The starting design was a nanobody (VHH) that sat against helices and a strand of urease subunit gamma, reaching them with all three CDR loops. All structures here were modeled, so every effect on binding should be read as a prediction, not a measurement.

Target sequence: MNLTPREKDKLLISMAAMVARRRLERGVKLNYPEAIALISDFVVEGARDGRPVAELMEAGAHVIGRSQVMEGVAEMIHDVQVEATFPDGTKLVTVHEPIR

Starting nanobody: QLQLQESGPGLVKPSETLSLTCTVSGGSVLFGFLPAGWIRQPPGKGLEWIGHILLISIRVYNPSLENRVTISVDTSKNQFSLKLSSVTAADTAVYYCARGRGYDPGDYHRGQGTLVTVSS

The predicted pose of the binder on its target:
């Protein structure tokens, strides 16, 4: 299967988020790429579902908390900007201070 | 062994856009969730993270610079770029490109740095 770079991105985000979710279920604190994957997957899937940008920006800051990530990870993630495809086109969603 | 090389003009006029390119060799510019990004050090000050990109679609920016910063990637040239708009003398610094080596926060490859001076 020959995927475009953007299609490969979406698969990697989805797969990484599934792994991260399973680790959270076992009580494992997430590292930096796992945290980014969960936040990004939330935005990508919400966009695909047609949720408004403003809703995703707000809700994206409640996907994971500081207690669910390894020390230092929350401070590394200030603002996360995700390019996501909505039913009416591709838009940028910025989640401010996503890990609180 | 991964190597990073900064290139671009060393002198930029105030209000214009600072533009730098990092050429990556010995490995891919994009490799999973390893961040690729930019750091700067103003004269006499500490290092300041500007921002980075993960994959094609995810960017993490320093909020103090967010409105002026664009980081982009060209996978066909194995390069990533920084554009910083509306520069002032405060943006004078040594600029480094960096790419994560592993998932540990302080573990990264860094270029040798290039001085960019904002001056008339």
């Amino acid at each position: 299967m020959n995927l475009t770079p953007r299609e490969k991105d979406k698969l990697l985000i989805s797969m990484a988020a599934m792994v991260a979710r399973r680790r959270l279920e076992r009580g494992v604190k997430l590292n930096y790429p796992e945290a980014i994957a969960l936040i990004s997957d939330f935005v990508v899937e919400g966009a695909r579902d047609g949720r408004p940008v403003a809703e995703l920006m707000e809700a994206g800051a409640h996907v994971i908390g500081r207690s669910q990530v390894m020390e230092g990870v929350a401070e590394m993630i200030h603002d996360v900007q995700v390019e996501a495809t909505f039913p009416d086109g591709t838009k940028l969603v910025t989640v401010h201070e996503p890990i609180r | 062994q991964l190597q990073l090389q900064e290139s671009g003009p060393g002198l930029v006029k105030p209000s214009e856009t600072l533009s730098l390119t990092c050429t990556v060799s010995g490995g891919s510019v994009l490799f999973g969730f390893l961040p690729a990004g930019w750091i700067r050090q103003p004269p006499g000050k500490g290092l300041e993270w500007i921002g980075h990109i993960l994959l094609i679609s995810i960017r993490v920016y320093n909020p103090s610079l967010e409105n002026r910063v664009t980081i982009s990637v060209d996978t066909s040239k194995n390069q990533f770029s920084l554009k910083l708009s509306s520069v002032t003398a405060a943006d004078t610094a040594v600029y480094y490109c960096a790419r994560g080596r592993g998932y540990d926060p302080g573990d990264y490859h860094r270029g040798q740095g290039t001085l960019v001076t904002v001056s008339s």

Residues are numbered sequentially along each chain, not by an antibody scheme. In CDR1, Phe33 rested in a hydrophobic patch formed by the target's Leu12, Ile13, Ala16, Pro33, Ile36 and Ala37. In CDR2, Leu54, Leu55, Ile56 and Ile58 lay against the helices, while Ser57 and Arg59 made backbone-to-backbone hydrogen bonds with the target's Glu83 and Gln81. CDR3 made contact through Tyr103 and Pro105. This design was the first template, meaning the best design so far, on which each trial was built and against which it was judged.

Trial 1 put aspartate in place of Tyr103, and the predicted binding call was essentially no change. The tyrosine had leaned on the target's Pro33, whereas aspartate only grazed Pro33 and Asn31. The ring apparently contributed little, and the template stayed as it was.

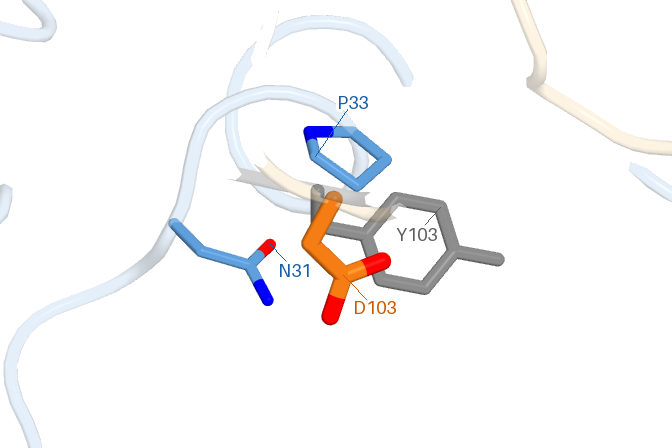
Aspartate (orange) in place of the binder's Tyr103 (gray), with the target's Asn31 and Pro33 in blue. Here and below, any dashes link polar atoms that lie close in one sampled model; the discussion ignores those that don't recur across predictions.

Valine in place of Leu55 probably impaired binding, according to the model. Leucine had reached the target's Asp9, Leu12 and Ile13, but the shorter valine lost Leu12. A new contact between the binder's Ser57 and the target's Glu83 did not appear to make up for the poorer fit.

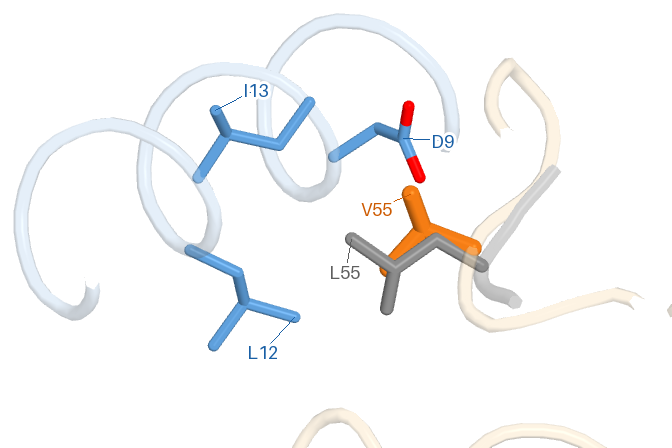
Valine in place of Leu55, with the target's Asp9, Leu12 and Ile13.

With tyrosine in place of Val60, predicted engagement of the target waned sharply. Valine had lightly brushed the target's Tyr32, Ile36, Met76, His78, Asp79 and Val80, and the variant could not be placed reliably. A residue with so many close neighbors may have no room to grow into an aromatic ring.

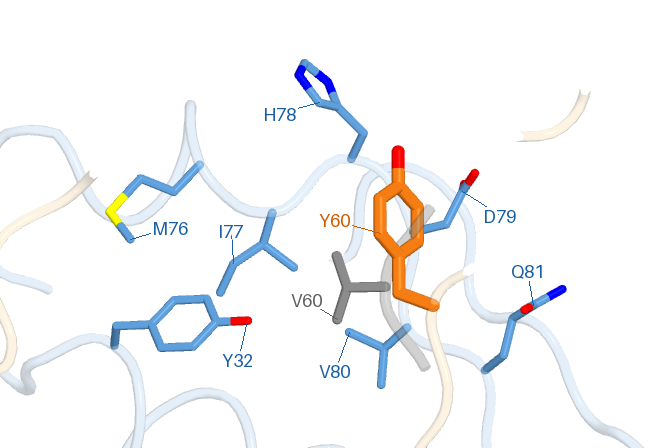
Tyrosine in place of Val60, with the target's Tyr32 and Met76 through Gln81.

The computed binding call for glutamate in place of Leu55 was a loss. Glutamate still met the target's Asp9 and Leu12, but it gave up Ile13 and brought a negative charge close to Asp9. Repulsion and lost hydrophobic contact plausibly outweighed new contacts from the binder's Leu54 and Ile56 to the target's Tyr32 and Arg6, respectively.

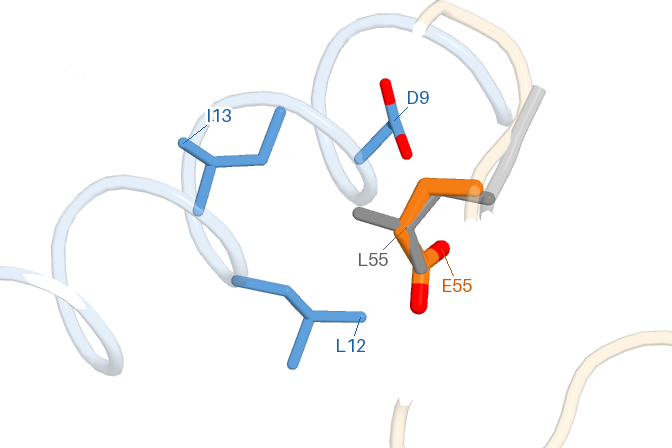
Glutamate in place of Leu55, with the target's Asp9, Leu12 and Ile13.

Valine in place of Phe33, together with tyrosine in place of Val60, was predicted to impair binding severely. No dependable complex emerged. Valine would be expected to cover less of the hydrophobic patch than phenylalanine, but Tyr60 had been very damaging alone, so the cost of Val33 could not be separated out.

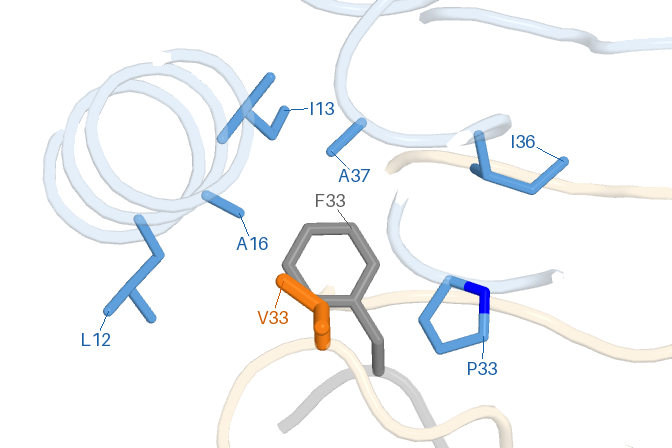
Valine in place of Phe33, with the target's Leu12, Ile13, Ala16, Pro33, Ile36 and Ala37.

Trial 6 placed histidine in place of Ile56 and lysine in place of Ser57, and modeled engagement waned. His56 hydrogen-bonded to the target's Asp9 but lost isoleucine's packing against Pro5 and Asp9. Lys57 kept the backbone bond to the target's Glu83 and lay against that residue, while losing serine's hydrogen bonds to Asp9. Either mutation could have been responsible.

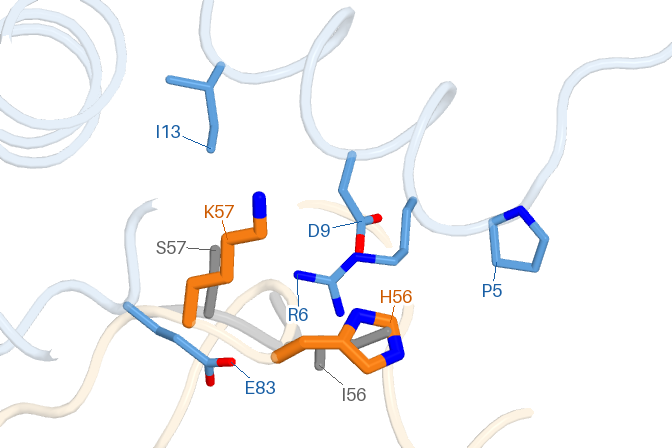
Histidine in place of Ile56 and lysine in place of Ser57, with the target's Pro5, Arg6, Asp9, Ile13 and Glu83.

For tyrosine in place of His52 with asparagine in place of Arg59, the predicted call was a loss. Position 52 traded a hydrogen bond to the target's Tyr32 for one to the backbone of Met76. Asn59 preserved the backbone pairing with the target's Gln81, and the binder's Tyr61 gained a similar pairing with Asp79. These contacts did not readily explain the decline.

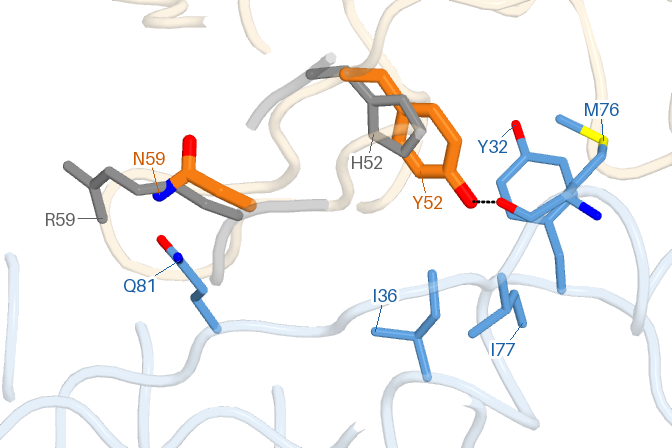
Tyrosine in place of His52 and asparagine in place of Arg59, with target residues including Tyr32, Met76 and Gln81.

Serine in place of Phe33 probably weakened binding greatly, judging by the prediction. Phenylalanine had spanned the target's helices from Leu12 and Ile13 across to Ile36 and Ala37, and without it the nanobody found no convincing position. This mutation stood alone, which suggested that the ring was an anchor that a small polar side chain could not replace.

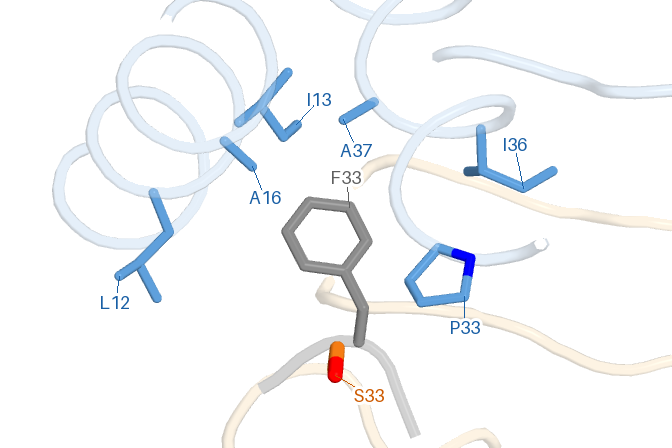
Serine in place of Phe33, with the target's Leu12, Ile13, Ala16, Pro33, Ile36 and Ala37.

With valine in place of Ile56 and threonine in place of Ile58, computed engagement fell steeply. Ile56 had covered the target's Pro5 and Asp9, and Ile58 its Ile13, Ile36 and Ser40. The variant's placement was too uncertain to interpret. Both mutations removed nonpolar surface, a likely cause, though neither was tested alone.

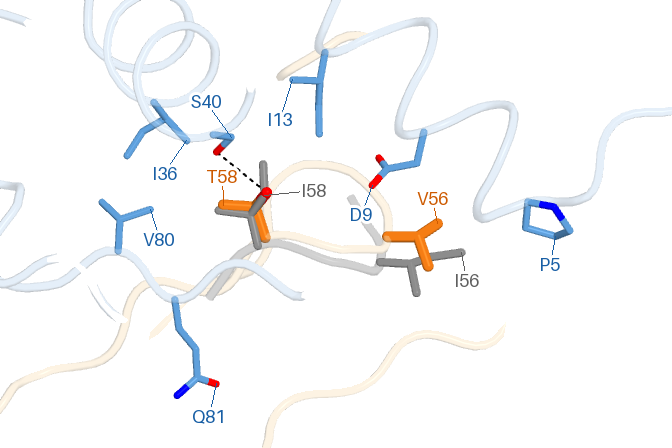
Valine in place of Ile56 and threonine in place of Ile58, with target residues including Pro5, Asp9, Ile13, Ile36 and Ser40.

The modeled binding call for phenylalanine in place of Leu55 plus isoleucine in place of Pro105 was a loss. Phe55 kept leucine's partners, and Ile105 touched the target's Tyr32 as well as Met76. The binder's His52 and Leu54 also settled against Tyr32. However, its Phe33 lost the target's Ile13 and Ala37, and its Ile58 exchanged Ile36 for Val82. The added bulk may have nudged the hydrophobic core out of position.

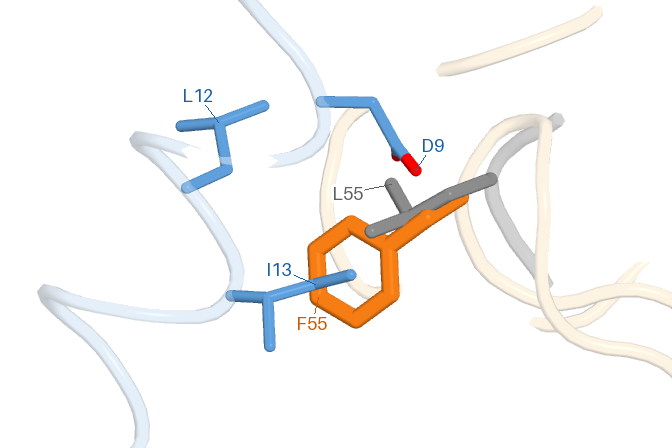
Phenylalanine in place of Leu55, with the target's Asp9, Leu12 and Ile13.

Tyrosine in place of His52, paired with asparagine in place of Ile58, was predicted to harm binding badly. The model gave no trustworthy arrangement in which to trace contacts. A polar amide would be a poor match for the target's Ile13 and Ile36, where isoleucine had sat, but removing histidine's hydrogen bond to Tyr32 may also have mattered.

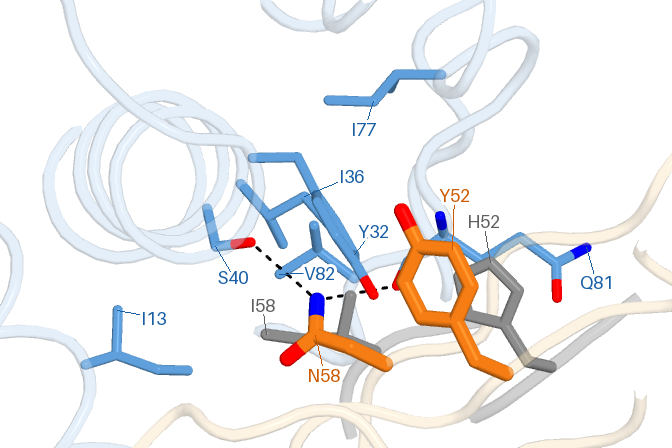
Tyrosine in place of His52 and asparagine in place of Ile58, with target residues including Ile13, Tyr32, Ile36 and Ser40.

Trial 12 put arginine in place of Gly106, and predicted engagement intensified. Glycine had made no steady contact, whereas arginine lay against the target's Met76, and the neighboring Pro105 now reached the target's Tyr32. No salt bridge appeared, so the benefit probably came from the long side chain covering unused surface. This variant became the template.

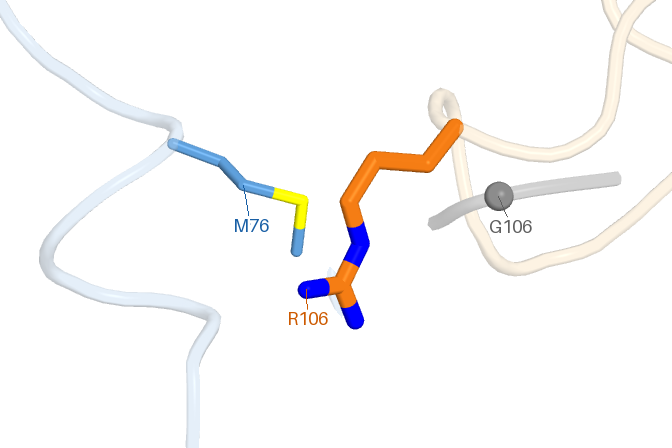
Arginine in place of Gly106, with the target's Met76.

For leucine in place of Ser57, the computed call was about even. Leucine gave up serine's hydrogen bonds to the target's Asp9, kept the backbone bond to Glu83, and nestled among Arg6, Asp9, Lys10 and Glu83. Elsewhere, the binder's Phe33 and Leu55 lost the target's Ile36 and Leu12, respectively. Gains and losses seemed to cancel, and the template kept serine.

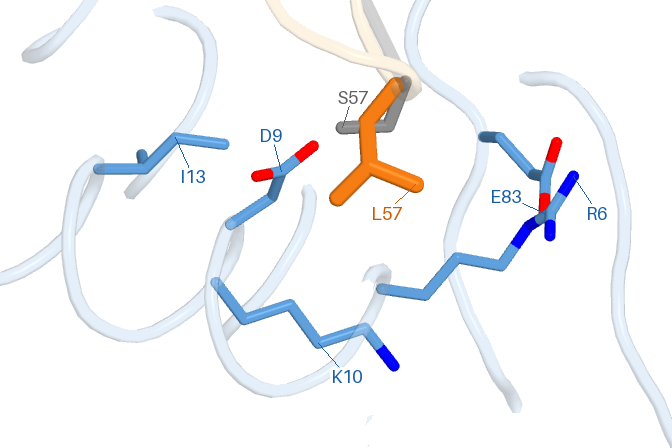
Leucine in place of Ser57, with the target's Arg6, Asp9, Lys10, Ile13 and Glu83.

Leucine in place of Ile56, combined with aspartate in place of Tyr103, probably improved binding, as modeled. Leu56 retained the contacts with the target's Pro5 and Asp9, including the backbone hydrogen bond, and added Arg6. Asp103 sat against the target's Asn31 and Pro33 and hydrogen-bonded to Asn31. Meanwhile, the binder's Leu55 slipped off Leu12, and its Ser57 lost a backbone bond to Asp9. Asp103 had been neutral on the earlier template but made closer contacts here, and Leu56 was never tried alone, so the credit belonged to the pair. Both joined Arg106 in the template.

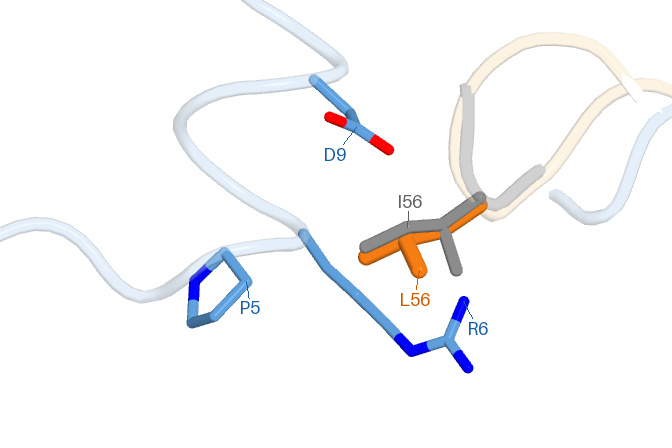
Leucine in place of Ile56, with the target's Pro5, Arg6 and Asp9.

With proline in place of Leu55 and aspartate in place of Arg59, expected engagement dropped far below the template's. Leu55 had touched the target's Asp9 and Ile13, and Arg59 had paired with its Gln81, but the variant could not be positioned with any certainty. Proline may have distorted CDR2, or aspartate may have been repelled by a target strand already bearing Asp79 and Glu83.

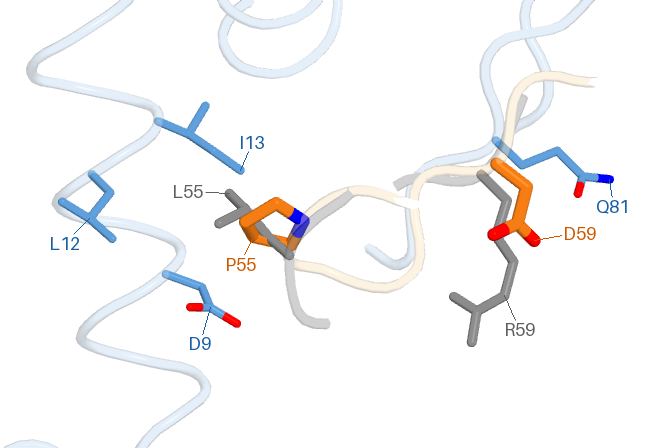
Proline in place of Leu55 and aspartate in place of Arg59, with the target's Asp9, Leu12, Ile13 and Gln81.

The predicted binding call for tryptophan in place of Leu56 was a loss. Tryptophan held on to the target's Pro5 and Asp9, backbone hydrogen bond included, but no longer met Arg6. The broad, rigid ring presumably followed this surface less well than leucine, which stayed.

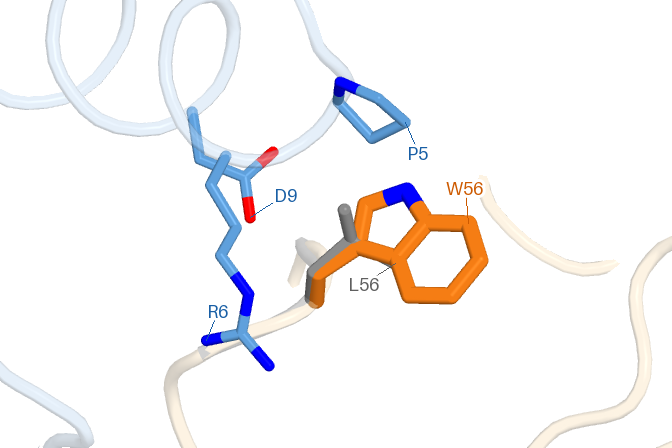
Tryptophan in place of Leu56, with the target's Pro5, Arg6 and Asp9.

The best design overall carried leucine in place of Ile56, aspartate in place of Tyr103 and arginine in place of Gly106. It was predicted to bind far better than the starting nanobody, and its interface was modeled with confidence.

Final nanobody: QLQLQESGPGLVKPSETLSLTCTVSGGSVLFGFLPAGWIRQPPGKGLEWIGHILLLSIRVYNPSLENRVTISVDTSKNQFSLKLSSVTAADTAVYYCARGRGDDPRDYHRGQGTLVTVSS

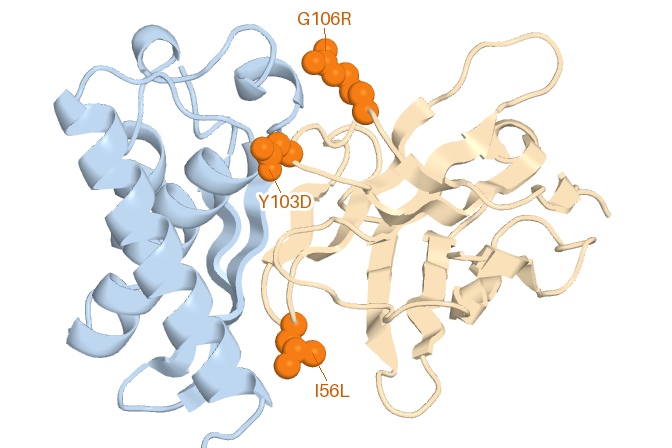
The final complex, with the target in pale blue, the binder in pale orange and the mutated side chains as orange spheres.

The predictions favored a binder that kept a hydrophobic core against the target's helices: an aromatic ring at position 33, leucine at 55 and 56, and isoleucine at 58, although 58 was varied only alongside other positions. Beside that core, the backbone at 57, 59 and 61 paired with the target's Glu83, Gln81 and Asp79, with either serine or leucine tolerated at 57, and His52 hydrogen-bonded to the target's Tyr32. In CDR3, they favored arginine at 106 against the target's Met76, next to a retained Pro105, and, in company with Leu56, aspartate at 103 facing the target's Asn31.

They disfavored a small polar residue at 33, tyrosine in the confined space at 60, a shorter or acidic side chain at 55, and tryptophan at 56. Combinations that made 58 polar, or put proline at 55 with an acid at 59, also fared very poorly. Overall, predicted binding improved when the core and the strand pairing were preserved and contacts were added around their edges.